Target, a DUF1330 domain-containing protein from Pseudomonadota: MKGYLVLDFSITDFNVFKEYIEKIPQFIHQHGGKYIVQGVVPETMEGDWSPERLVILEFPSPEKAKAFLKDPDAQPLFAIRHDSTKSQLILLKDATRALQYYRDQPVT

Starting antibody Fv: VH: QVQLVQSGAEVKKPGASVKVSCKAFGYTFTDDVMHWVRQAPGQGLEWVGWIYPKAGVSNYAQKFQGRVTMTRDTSISTAYMELSRLRSDDTAVYYCARKNFKIFGLDIWGQGTMVTVSS VL: DIQMTQSPSSVSASVGDRVTIACRASESIDNYLNWYQQRPGKAPQLLIYAASNLQSGVPSRFSGSGSGTDFTLTINSLQPEDFATYYCQQSYEFPFTFGGGTKLEIK

Computed backbone of the complex, before any changes:
Amino acid sequence: MKGYLVLDFSITDFNVFKEYIEKIPQFIHQHGGKYIVQGVVPETMEGDWSPERLVILEFPSPEKAKAFLKDPDAQPLFAIRHDSTKSQLILLKDATRALQYYRDQPVT
Amino acid sequence: QVQLVQSGAEVKKPGASVKVSCKAFGYTFTDDVMHWVRQAPGQGLEWVGWIYPKAGVSNYAQKFQGRVTMTRDTSISTAYMELSRLRSDDTAVYYCARKNFKIFGLDIWGQGTMVTVSS
Amino acid sequence: DIQMTQSPSSVSASVGDRVTIACRASESIDNYLNWYQQRPGKAPQLLIYAASNLQSGVPSRFSGSGSGTDFTLTINSLQPEDFATYYCQQSYEFPFTFGGGTKLEIK
Repeated sequence: MKGYLVLDFSITDFNVFKEYIEKIPQFIHQHGGKYIVQGVVPETMEGDWSPERLVILEFPSPEKAKAFLKDPDAQPLFAIRHDSTKSQLILLKDATRALQYYRDQPVT
Repeated sequence: QVQLVQSGAEVKKPGASVKVSCKAFGYTFTDDVMHWVRQAPGQGLEWVGWIYPKAGVSNYAQKFQGRVTMTRDTSISTAYMELSRLRSDDTAVYYCARKNFKIFGLDIWGQGTMVTVSS
Repeated sequence: DIQMTQSPSSVSASVGDRVTIACRASESIDNYLNWYQQRPGKAPQLLIYAASNLQSGVPSRFSGSGSGTDFTLTINSLQPEDFATYYCQQSYEFPFTFGGGTKLEIK
């Protein structure tokens, strides 16, 4: 079951952010990840969601994606990204199970 | 040659503060992370925290949160660690150590700064 | 926090001996384990990173092995300069934690 990280971001300080984009790939690869979408400007086709840039990373599993996010050696780079962008990050797990997960959740 | 040179030994009373400096030579100071590690006399090693000089961002071990501040001056390639409200169990050698992004581990260490806290 | 347990705490050996030092993590740290050598009165020096990779300039008589929770530093054919204290350190999560050290003494 693959894991996907989706980063929706806008750059507020490119000189600082550049450090992140130059160094973070080695950590992605250490956890078996790869770029699917590397910082492209998406075109909005429906609705109000209008991200300036997207990154999509694929990992061999959701656990590998989480291990990447927790890697202590990458934390200074994540701090750089947080200081130089406005960004949101989500994890997608088994997309074929998304509706089943929703149906299986009790109403609270 | 790559090296880290630390400030000299300090003797402090309980309740005081100490600020240790660590000057980098032979590499681009802002490219790598600076960690701080201490060693009480006759004891093992204890991690204090890190600072990333490029942005001045830092993170501290929970034990030191609220008492330690890590800063840097990039114009003189120098990192600083300040520890406040000193107590006798803060007596230790304080090391700065570089973490290169390309390899694991702390590959270059300063010579250490002895901080003695006594009444 | 991840606790790192080293054994033995000390070992006496002669020049030419083979010595093995163990390090155990309280939970899996994959291969995020580093080894350091500290000679008396000196700063630690990185020997091995990522469980088994020799740092540049480290003699080939040093080797590291293990993954998960159990790790080993091996020194083949001890030299006089190898009498020091050795520390393992996990870099899997913050806070970084070190083993209690193993003092290698001349017999």

All structures and binding effects described here were inferred by computation, and none was observed experimentally. Antibody residues carry the prefix HC (heavy chain) or LC (light chain), while residues without a prefix belong to the target. Numbering is sequential along each chain.

The site was a helical surface of the target. In the starting model, CDR-H2 covered a largely nonpolar patch around P76, A79 and I80 and made polar contacts with E19. In CDR-H3, HC K99 formed a salt bridge with D73, and HC F101 lay against K23, F27, P76 and L77. CDR-L3 met P72 and Q75. This design was the first template, the best design so far, from which each mutant was made and against which it was judged.

## Mutant 1: HC N100Q

HC N100, in CDR-H3, had no stable contact with the target. Lengthening it to glutamine was predicted to be highly beneficial, and the mutant became the template.

The glutamine only grazed D73, while hydrogen bonds from the HC F101 backbone to Q26 and from LC Y32 to H31 disappeared. These contacts did not explain so large a gain. The longer amide may have suited the conformation of the loop.

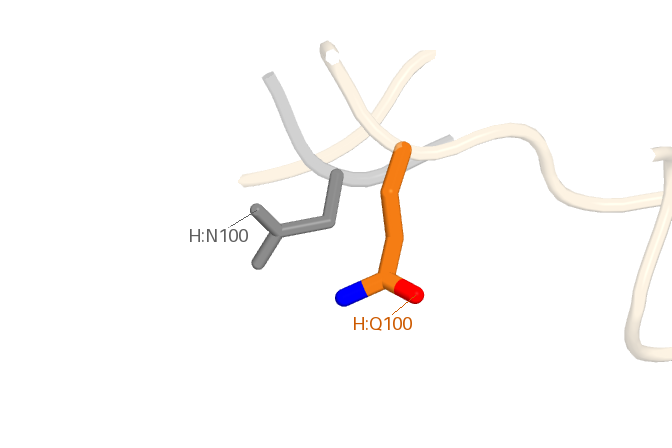
HC N100Q, with the old side chain in gray and the new in orange; target residues, blue in close-ups, were too distant to be drawn here. These views use one predicted model apiece and draw its polar contacts as dashes; only those that persist from model to model count as bonds in the text.

## Mutant 2: HC I103F

Further along CDR-H3, HC I103 brushed D73 and was replaced with phenylalanine. The substitution was predicted to be neutral, so the template was kept.

The ring made equally marginal contact, although neighboring HC K102 gained contact with F27 and a backbone hydrogen bond to D73. Extra hydrophobic bulk apparently offered little beside a carboxylate.

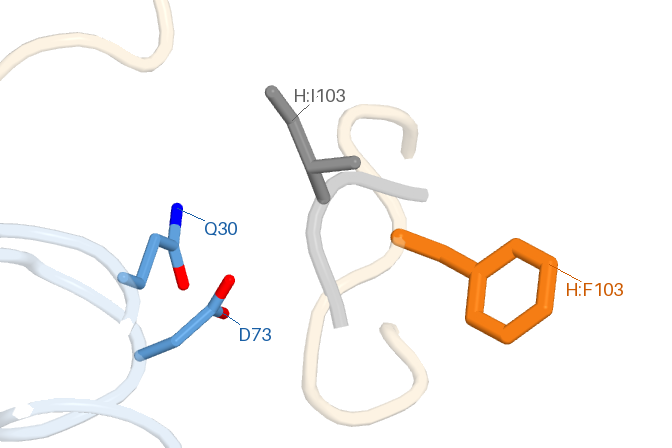
HC I103F, shown with target Q30 and D73.

## Mutant 3: HC F101L and LC Y92Q

Two aromatic residues were replaced together: HC F101, which rested against K23, F27, P76 and L77, and LC Y92 in CDR-L3, which leaned on K70. Predicted binding was weaker, and the pair was dropped.

HC L101 scarcely reached D73, and LC Q92 only skimmed K70 and P72. Losing the broad packing surfaces of the rings was the likely cause, though the cost could not be divided between them.

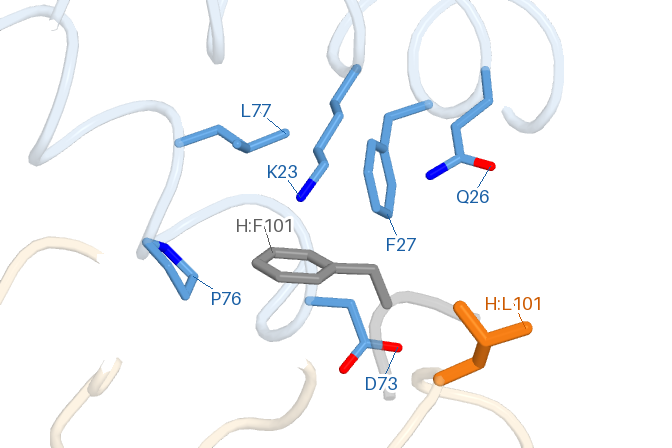
HC F101L among target K23, Q26, F27, D73, P76 and L77.

## Mutant 4: HC W50Y and HC K54Y

In CDR-H2, HC W50 covered Q75 and P76, and HC K54 formed a salt bridge with E19. Changing both to tyrosine was expected to reduce affinity, and neither change was kept.

HC Y50 retained P76 but lost Q75. HC Y54 contacted E19 and I80 and hydrogen-bonded to the backbone of N15. These additions may have been too little to offset the smaller ring, the missing charge pair, or both.

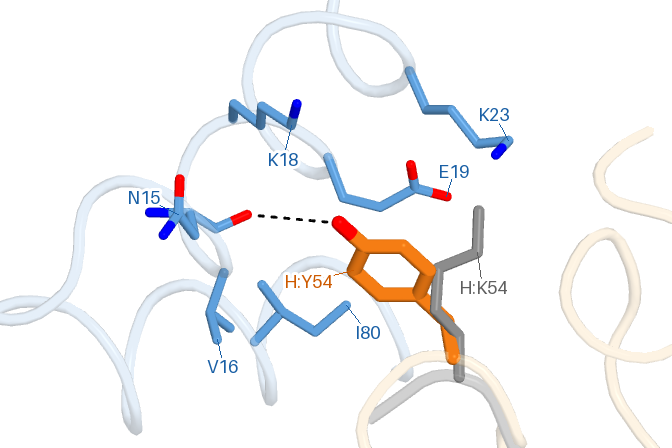
HC K54Y, with nearby target residues including N15, E19, K23 and I80.

## Mutant 5: LC Y32K

LC Y32, in CDR-L1, hydrogen-bonded to Q30 in the template. With lysine in its place, computed binding stayed about level, and the template was unchanged.

The lysine found no lasting partner on the target. The tyrosine's hydrogen bond was probably worth little, as is common where water can serve in its place.

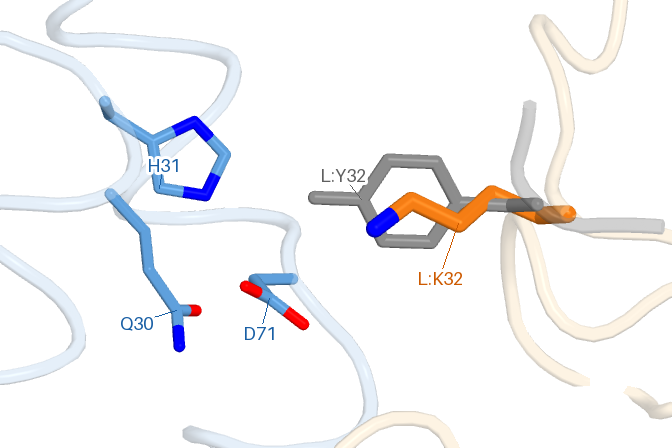
LC Y32K beside target Q30, H31 and D71.

## Mutant 6: LC F94L

LC F94, in CDR-L3, sat against P72 and Q75 and was changed to leucine. Predicted binding was stronger, and this mutant became the template.

Leucine touched the same residues, so the identity of the partners did not explain the gain. A smaller, branched hydrophobic side chain may have fitted against the proline more comfortably than a rigid ring.

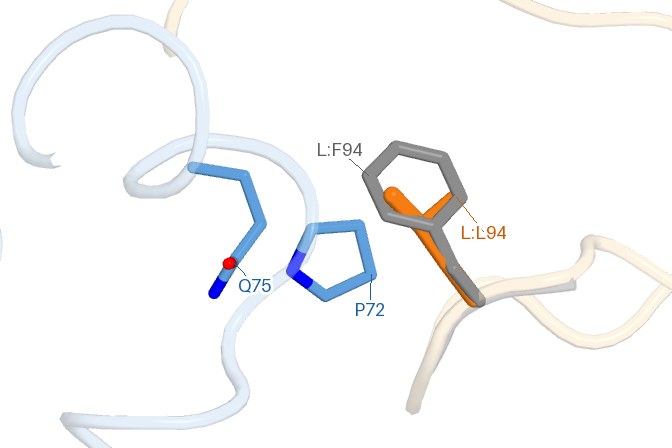
LC F94L next to target P72 and Q75.

## Mutant 7: LC Y32K

Lysine again replaced LC Y32, which still hydrogen-bonded to Q30, this time in the template carrying LC L94. The substitution was predicted to be neutral and was not adopted.

As before, lysine made no persistent target contact. A matching result in a second background supported the view that the bond to Q30 was dispensable.

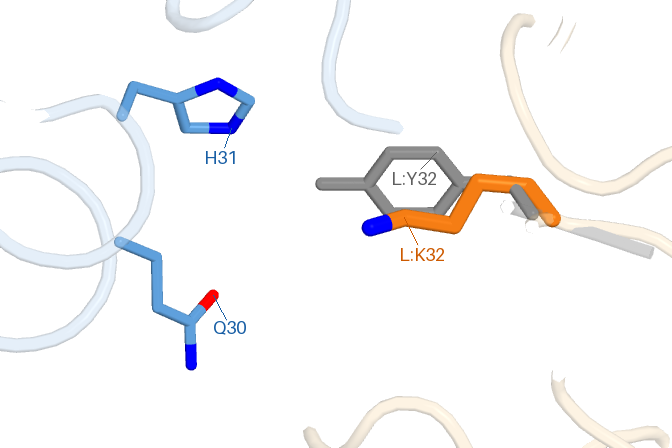
LC Y32K, shown with target Q30 and H31.

## Mutant 8: LC Y32K and LC S91E

The same replacement of LC Y32, the partner of Q30, was combined with a glutamate at LC S91, a CDR-L3 residue that lightly touched P72. Computed binding went up, and both substitutions entered the template.

LC K32 remained disengaged, and LC E91 lay close to D73, a normally unfavorable pairing of like charges. Elsewhere, HC Y52 gained a hydrogen bond to K23, HC V57 reached I80, and HC F101 exchanged K23, F27 and L77 for D73. Because LC Y32K alone had been neutral in this template, the gain appeared to need LC S91E, by itself or together with the lysine. The glutamate's own contact did not explain it, but the rearranged heavy-chain contacts may have contributed.

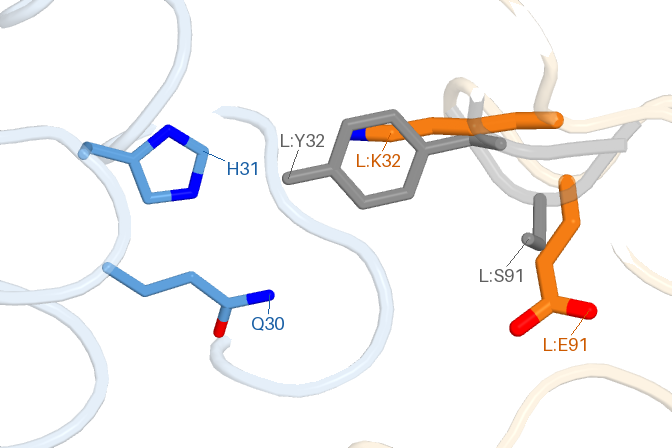
LC Y32K and LC S91E, with target Q30 and H31.

## Mutant 9: HC I103Y

HC I103, still in glancing contact with D73, was changed to tyrosine. This was predicted to be deleterious, and isoleucine stayed.

Tyrosine made no stable target contact. HC Y52 lost its bond to K23, HC V57 lost I80, and HC F101 shifted from D73 toward K23 and Q26. Since phenylalanine had been tolerated, ring size alone seemed an unlikely cause; the hydroxyl or the altered template could have made the difference.

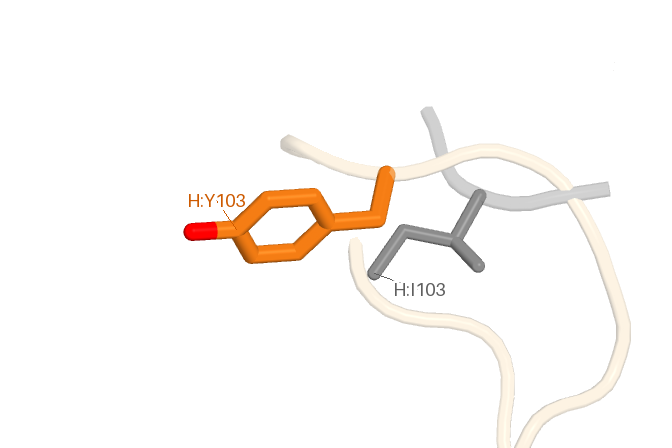
HC I103Y, with no target residue near enough to be drawn.

## Mutant 10: HC Y52F

HC Y52, in CDR-H2, hydrogen-bonded to E19 and K23 while nestling against E19, P76 and I80. When phenylalanine replaced it, computed binding went down, so the tyrosine was retained.

The ring still met P76 and I80, but the links to E19 and K23 were gone. Because only a hydroxyl had been removed, this was fairly direct evidence that the position favored a polar tip facing those charged residues.

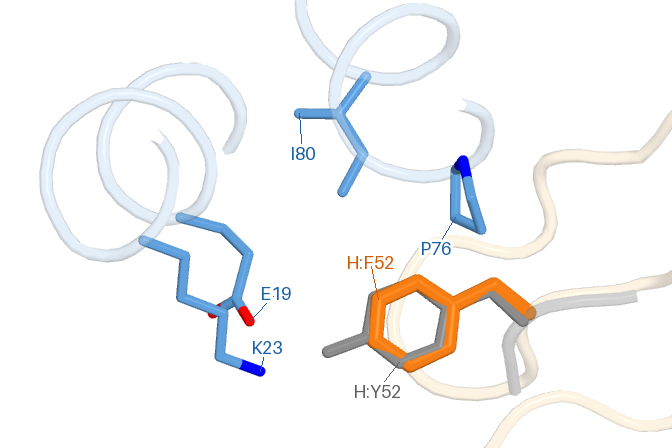
HC Y52F among target E19, K23, P76 and I80.

## Mutant 11: HC K54G

HC K54 now lay against E19 but also near the positive charge of K23. Removing its side chain with glycine left predicted binding essentially unchanged, and the template stood.

Glycine did not engage the target. The loss of contact with E19 may have been balanced by relief from repulsion, or both effects may have been small.

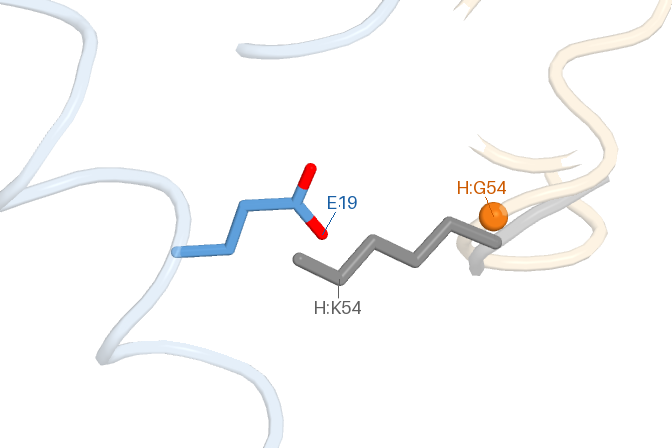
HC K54G beside target E19.

## Mutant 12: HC Q100N and HC K102Q

HC Q100, which grazed D73, reverted to asparagine, and HC K102 became glutamine. The lysine had rested on Q26 and F27, hydrogen-bonding to Q26 and, through its backbone, to D73. The pair was expected to reduce affinity and was set aside.

HC N100 had no lasting contact, HC Q102 only brushed Q26, and HC Y52 and HC V57 lost K23 and I80, respectively. CDR-H3 seemed to have settled differently. Mutant 1 cast suspicion on the reversion, but this pair alone could not assign the cause.

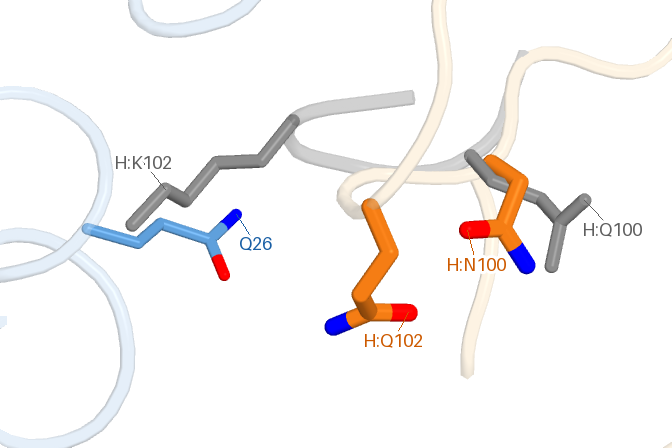
HC K102Q and HC Q100N near target Q26, with the old binder laid onto the new pose.

## Mutant 13: HC K99Y and LC L94F

Tyrosine replaced HC K99, the salt-bridge partner of D73, while LC L94, against P72 and Q75, returned to phenylalanine. Predicted binding was much weaker, and the template was kept.

HC Y99 touched D73 but could not complement its charge, and LC F94 met the same residues as leucine. In CDR-H2, HC Y52 lost its bond to K23 and HC A55 lost I80. Undoing the leucine probably accounted for some of the decline and breaking the salt bridge plausibly added to it, although HC K99Y was not tested alone.

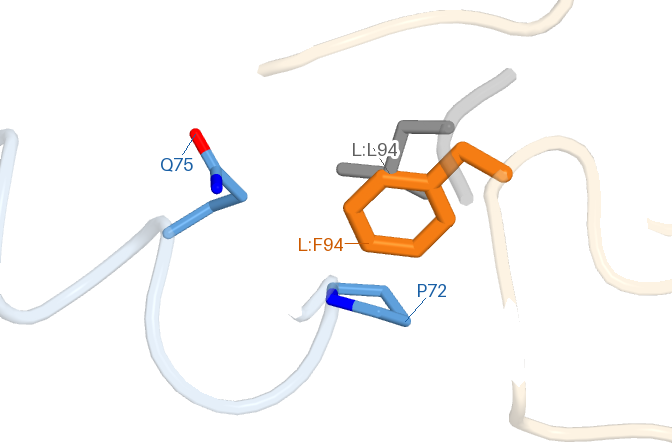
LC L94F, shown with target P72 and Q75.

## Mutant 14: HC K102Q

HC K102, with its contacts to Q26, F27 and D73, was now changed to glutamine on its own. The substitution was predicted to be neutral and was not carried forward.

Glutamine preserved the packing and hydrogen bonds and added a bond to Q30. A long polar side chain therefore seemed sufficient, with no need for a positive charge. This also pointed to HC Q100N, alone or in combination, as the source of the loss in mutant 12.

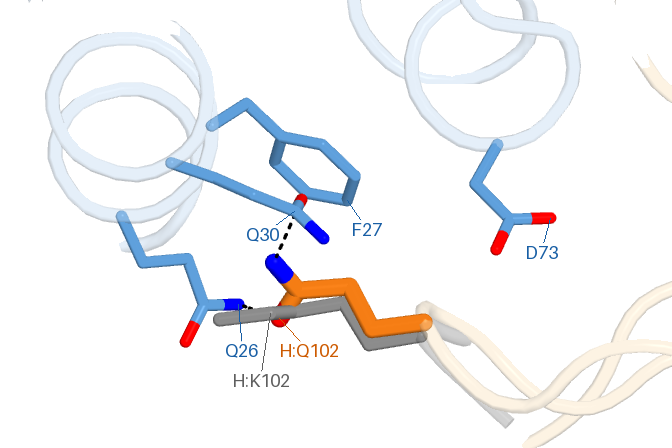
HC K102Q among target Q26, F27, Q30 and D73.

## Mutant 15: HC W50T and HC V57Y

In CDR-H2, HC W50, lying over Q75 and P76, shrank to threonine, while HC V57, against A79 and I80, grew to tyrosine. Computed binding went down sharply, and both changes were discarded.

HC T50 lost steady contact with the target. HC Y57 reached Q75, P76 and A79 but gave up I80, and HC K102 lost its hydrogen bond to Q26. A ring supplied from another position apparently could not stand in for tryptophan, though the tyrosine may have carried its own cost.

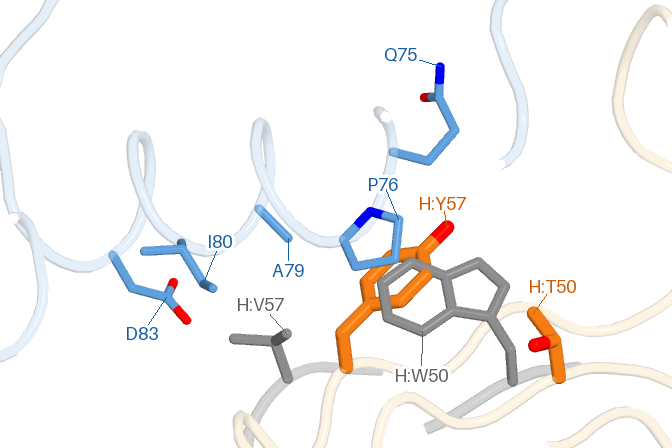
HC V57Y and HC W50T, with target Q75, P76, A79, I80 and D83.

## Mutant 16: HC Q100E

HC Q100, at the fringe of D73, was replaced with the similarly shaped glutamate. No appreciable change in affinity was expected, and glutamine remained.

Glutamate made the same faint contact despite its charge. With glutamine and glutamate comparable and asparagine less favored, length seemed to matter more here than charge.

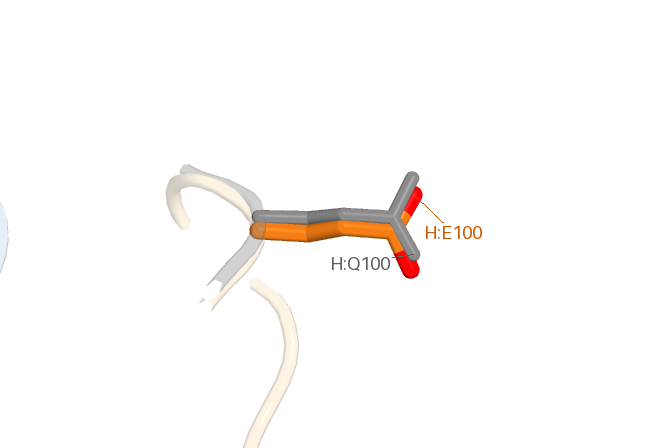
HC Q100E, with no target residue within drawing distance.

## Mutant 17: HC K54G and LC E93S

Glycine replaced HC K54, near E19 and K23, and serine replaced LC E93, a CDR-L3 residue salt-bridged to K70. Together they were predicted to be neutral, leaving the template in place.

HC G54 had no stable contact, and LC S93 only skimmed K70 and P72. As HC K54G had been neutral alone, the bridge to K70 probably contributed little, perhaps because water competed for both charges.

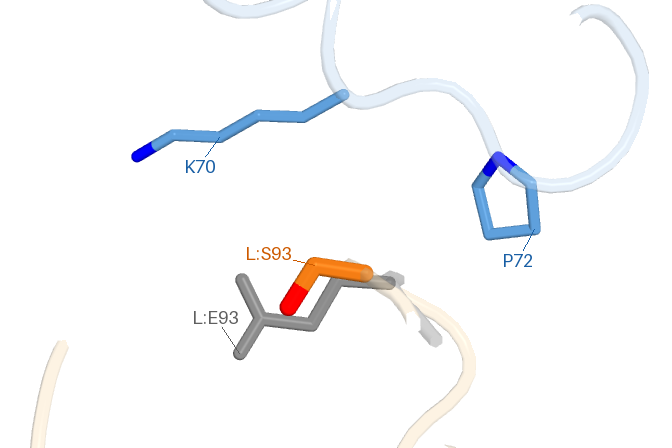
LC E93S beside target K70 and P72.

## Mutant 18: LC F96R

LC F96, in CDR-L3, rested against P72 and was changed to arginine. This was predicted to be strongly deleterious, and phenylalanine was kept.

Arginine formed a salt bridge with D73 but gave up the packing against P72. HC Y52 also lost K23, HC V57 lost I80, and HC F101 moved off D73. The new charge pair probably could not repay the loss of nonpolar contact and the cost of stripping water from arginine.

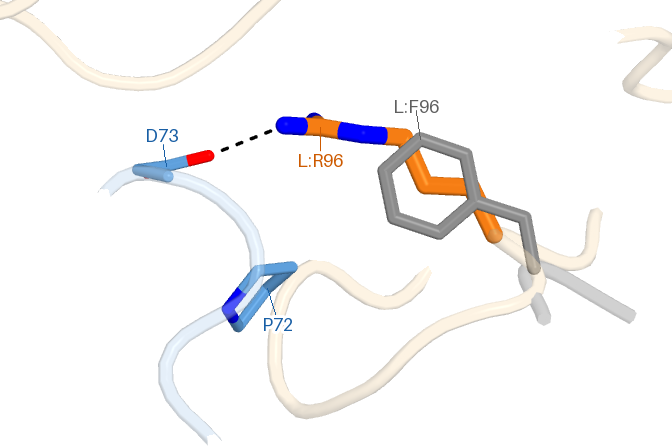
LC F96R next to target P72 and D73.

## The resulting design and what the predictions favored

The best design overall was mutant 8: VH: QVQLVQSGAEVKKPGASVKVSCKAFGYTFTDDVMHWVRQAPGQGLEWVGWIYPKAGVSNYAQKFQGRVTMTRDTSISTAYMELSRLRSDDTAVYYCARKQFKIFGLDIWGQGTMVTVSS VL: DIQMTQSPSSVSASVGDRVTIACRASESIDNKLNWYQQRPGKAPQLLIYAASNLQSGVPSRFSGSGSGTDFTLTINSLQPEDFATYYCQQEYELPFTFGGGTKLEIK

It carried HC N100Q, LC Y32K, LC S91E and LC F94L. Its predicted binding was much stronger than that of the starting antibody, and its interface was modelled with confidence.

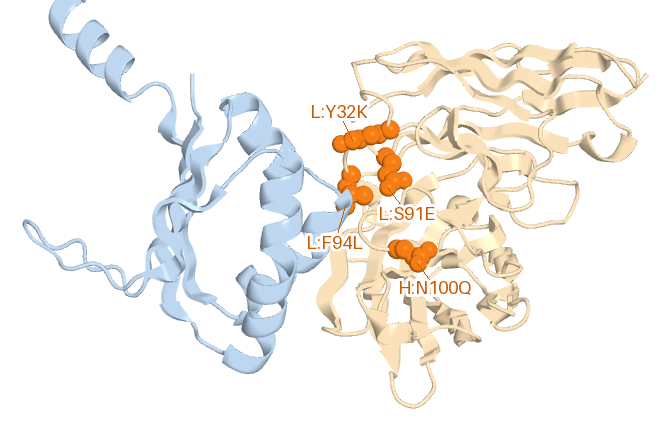
The whole final complex, with the target in pale blue, the binder in pale orange and the side chains that differ from the start as orange spheres.

The predictions favored nonpolar coverage of the target from P72 to I80. This came from leucine at LC 94 and phenylalanine at LC 96 over P72, large aromatic residues at HC 50 and HC 101 over P76, and small hydrophobic residues at HC 55 and HC 57 by I80. Support for HC 50, HC 57 and HC 101 came only from paired substitutions, and HC 55 was never varied.

Around that patch, they favored a tyrosine at HC 52 with its hydroxyl toward E19 and K23, probably a lysine at HC 99 opposite D73, and a long polar residue at HC 102 against Q26 and F27. Glutamine or glutamate at HC 100, and glutamate at LC 91 alongside LC K32, were also preferred, for reasons their direct contacts did not reveal. LC 32, HC 54 and LC 93 tolerated losing their contacts.

The predictions argued against removing the HC Y52 hydroxyl, shortening HC 100 to asparagine, placing tyrosine at HC 103, shrinking the rings over P76, or trading the packing at LC 96 for a charge, even one that formed a salt bridge.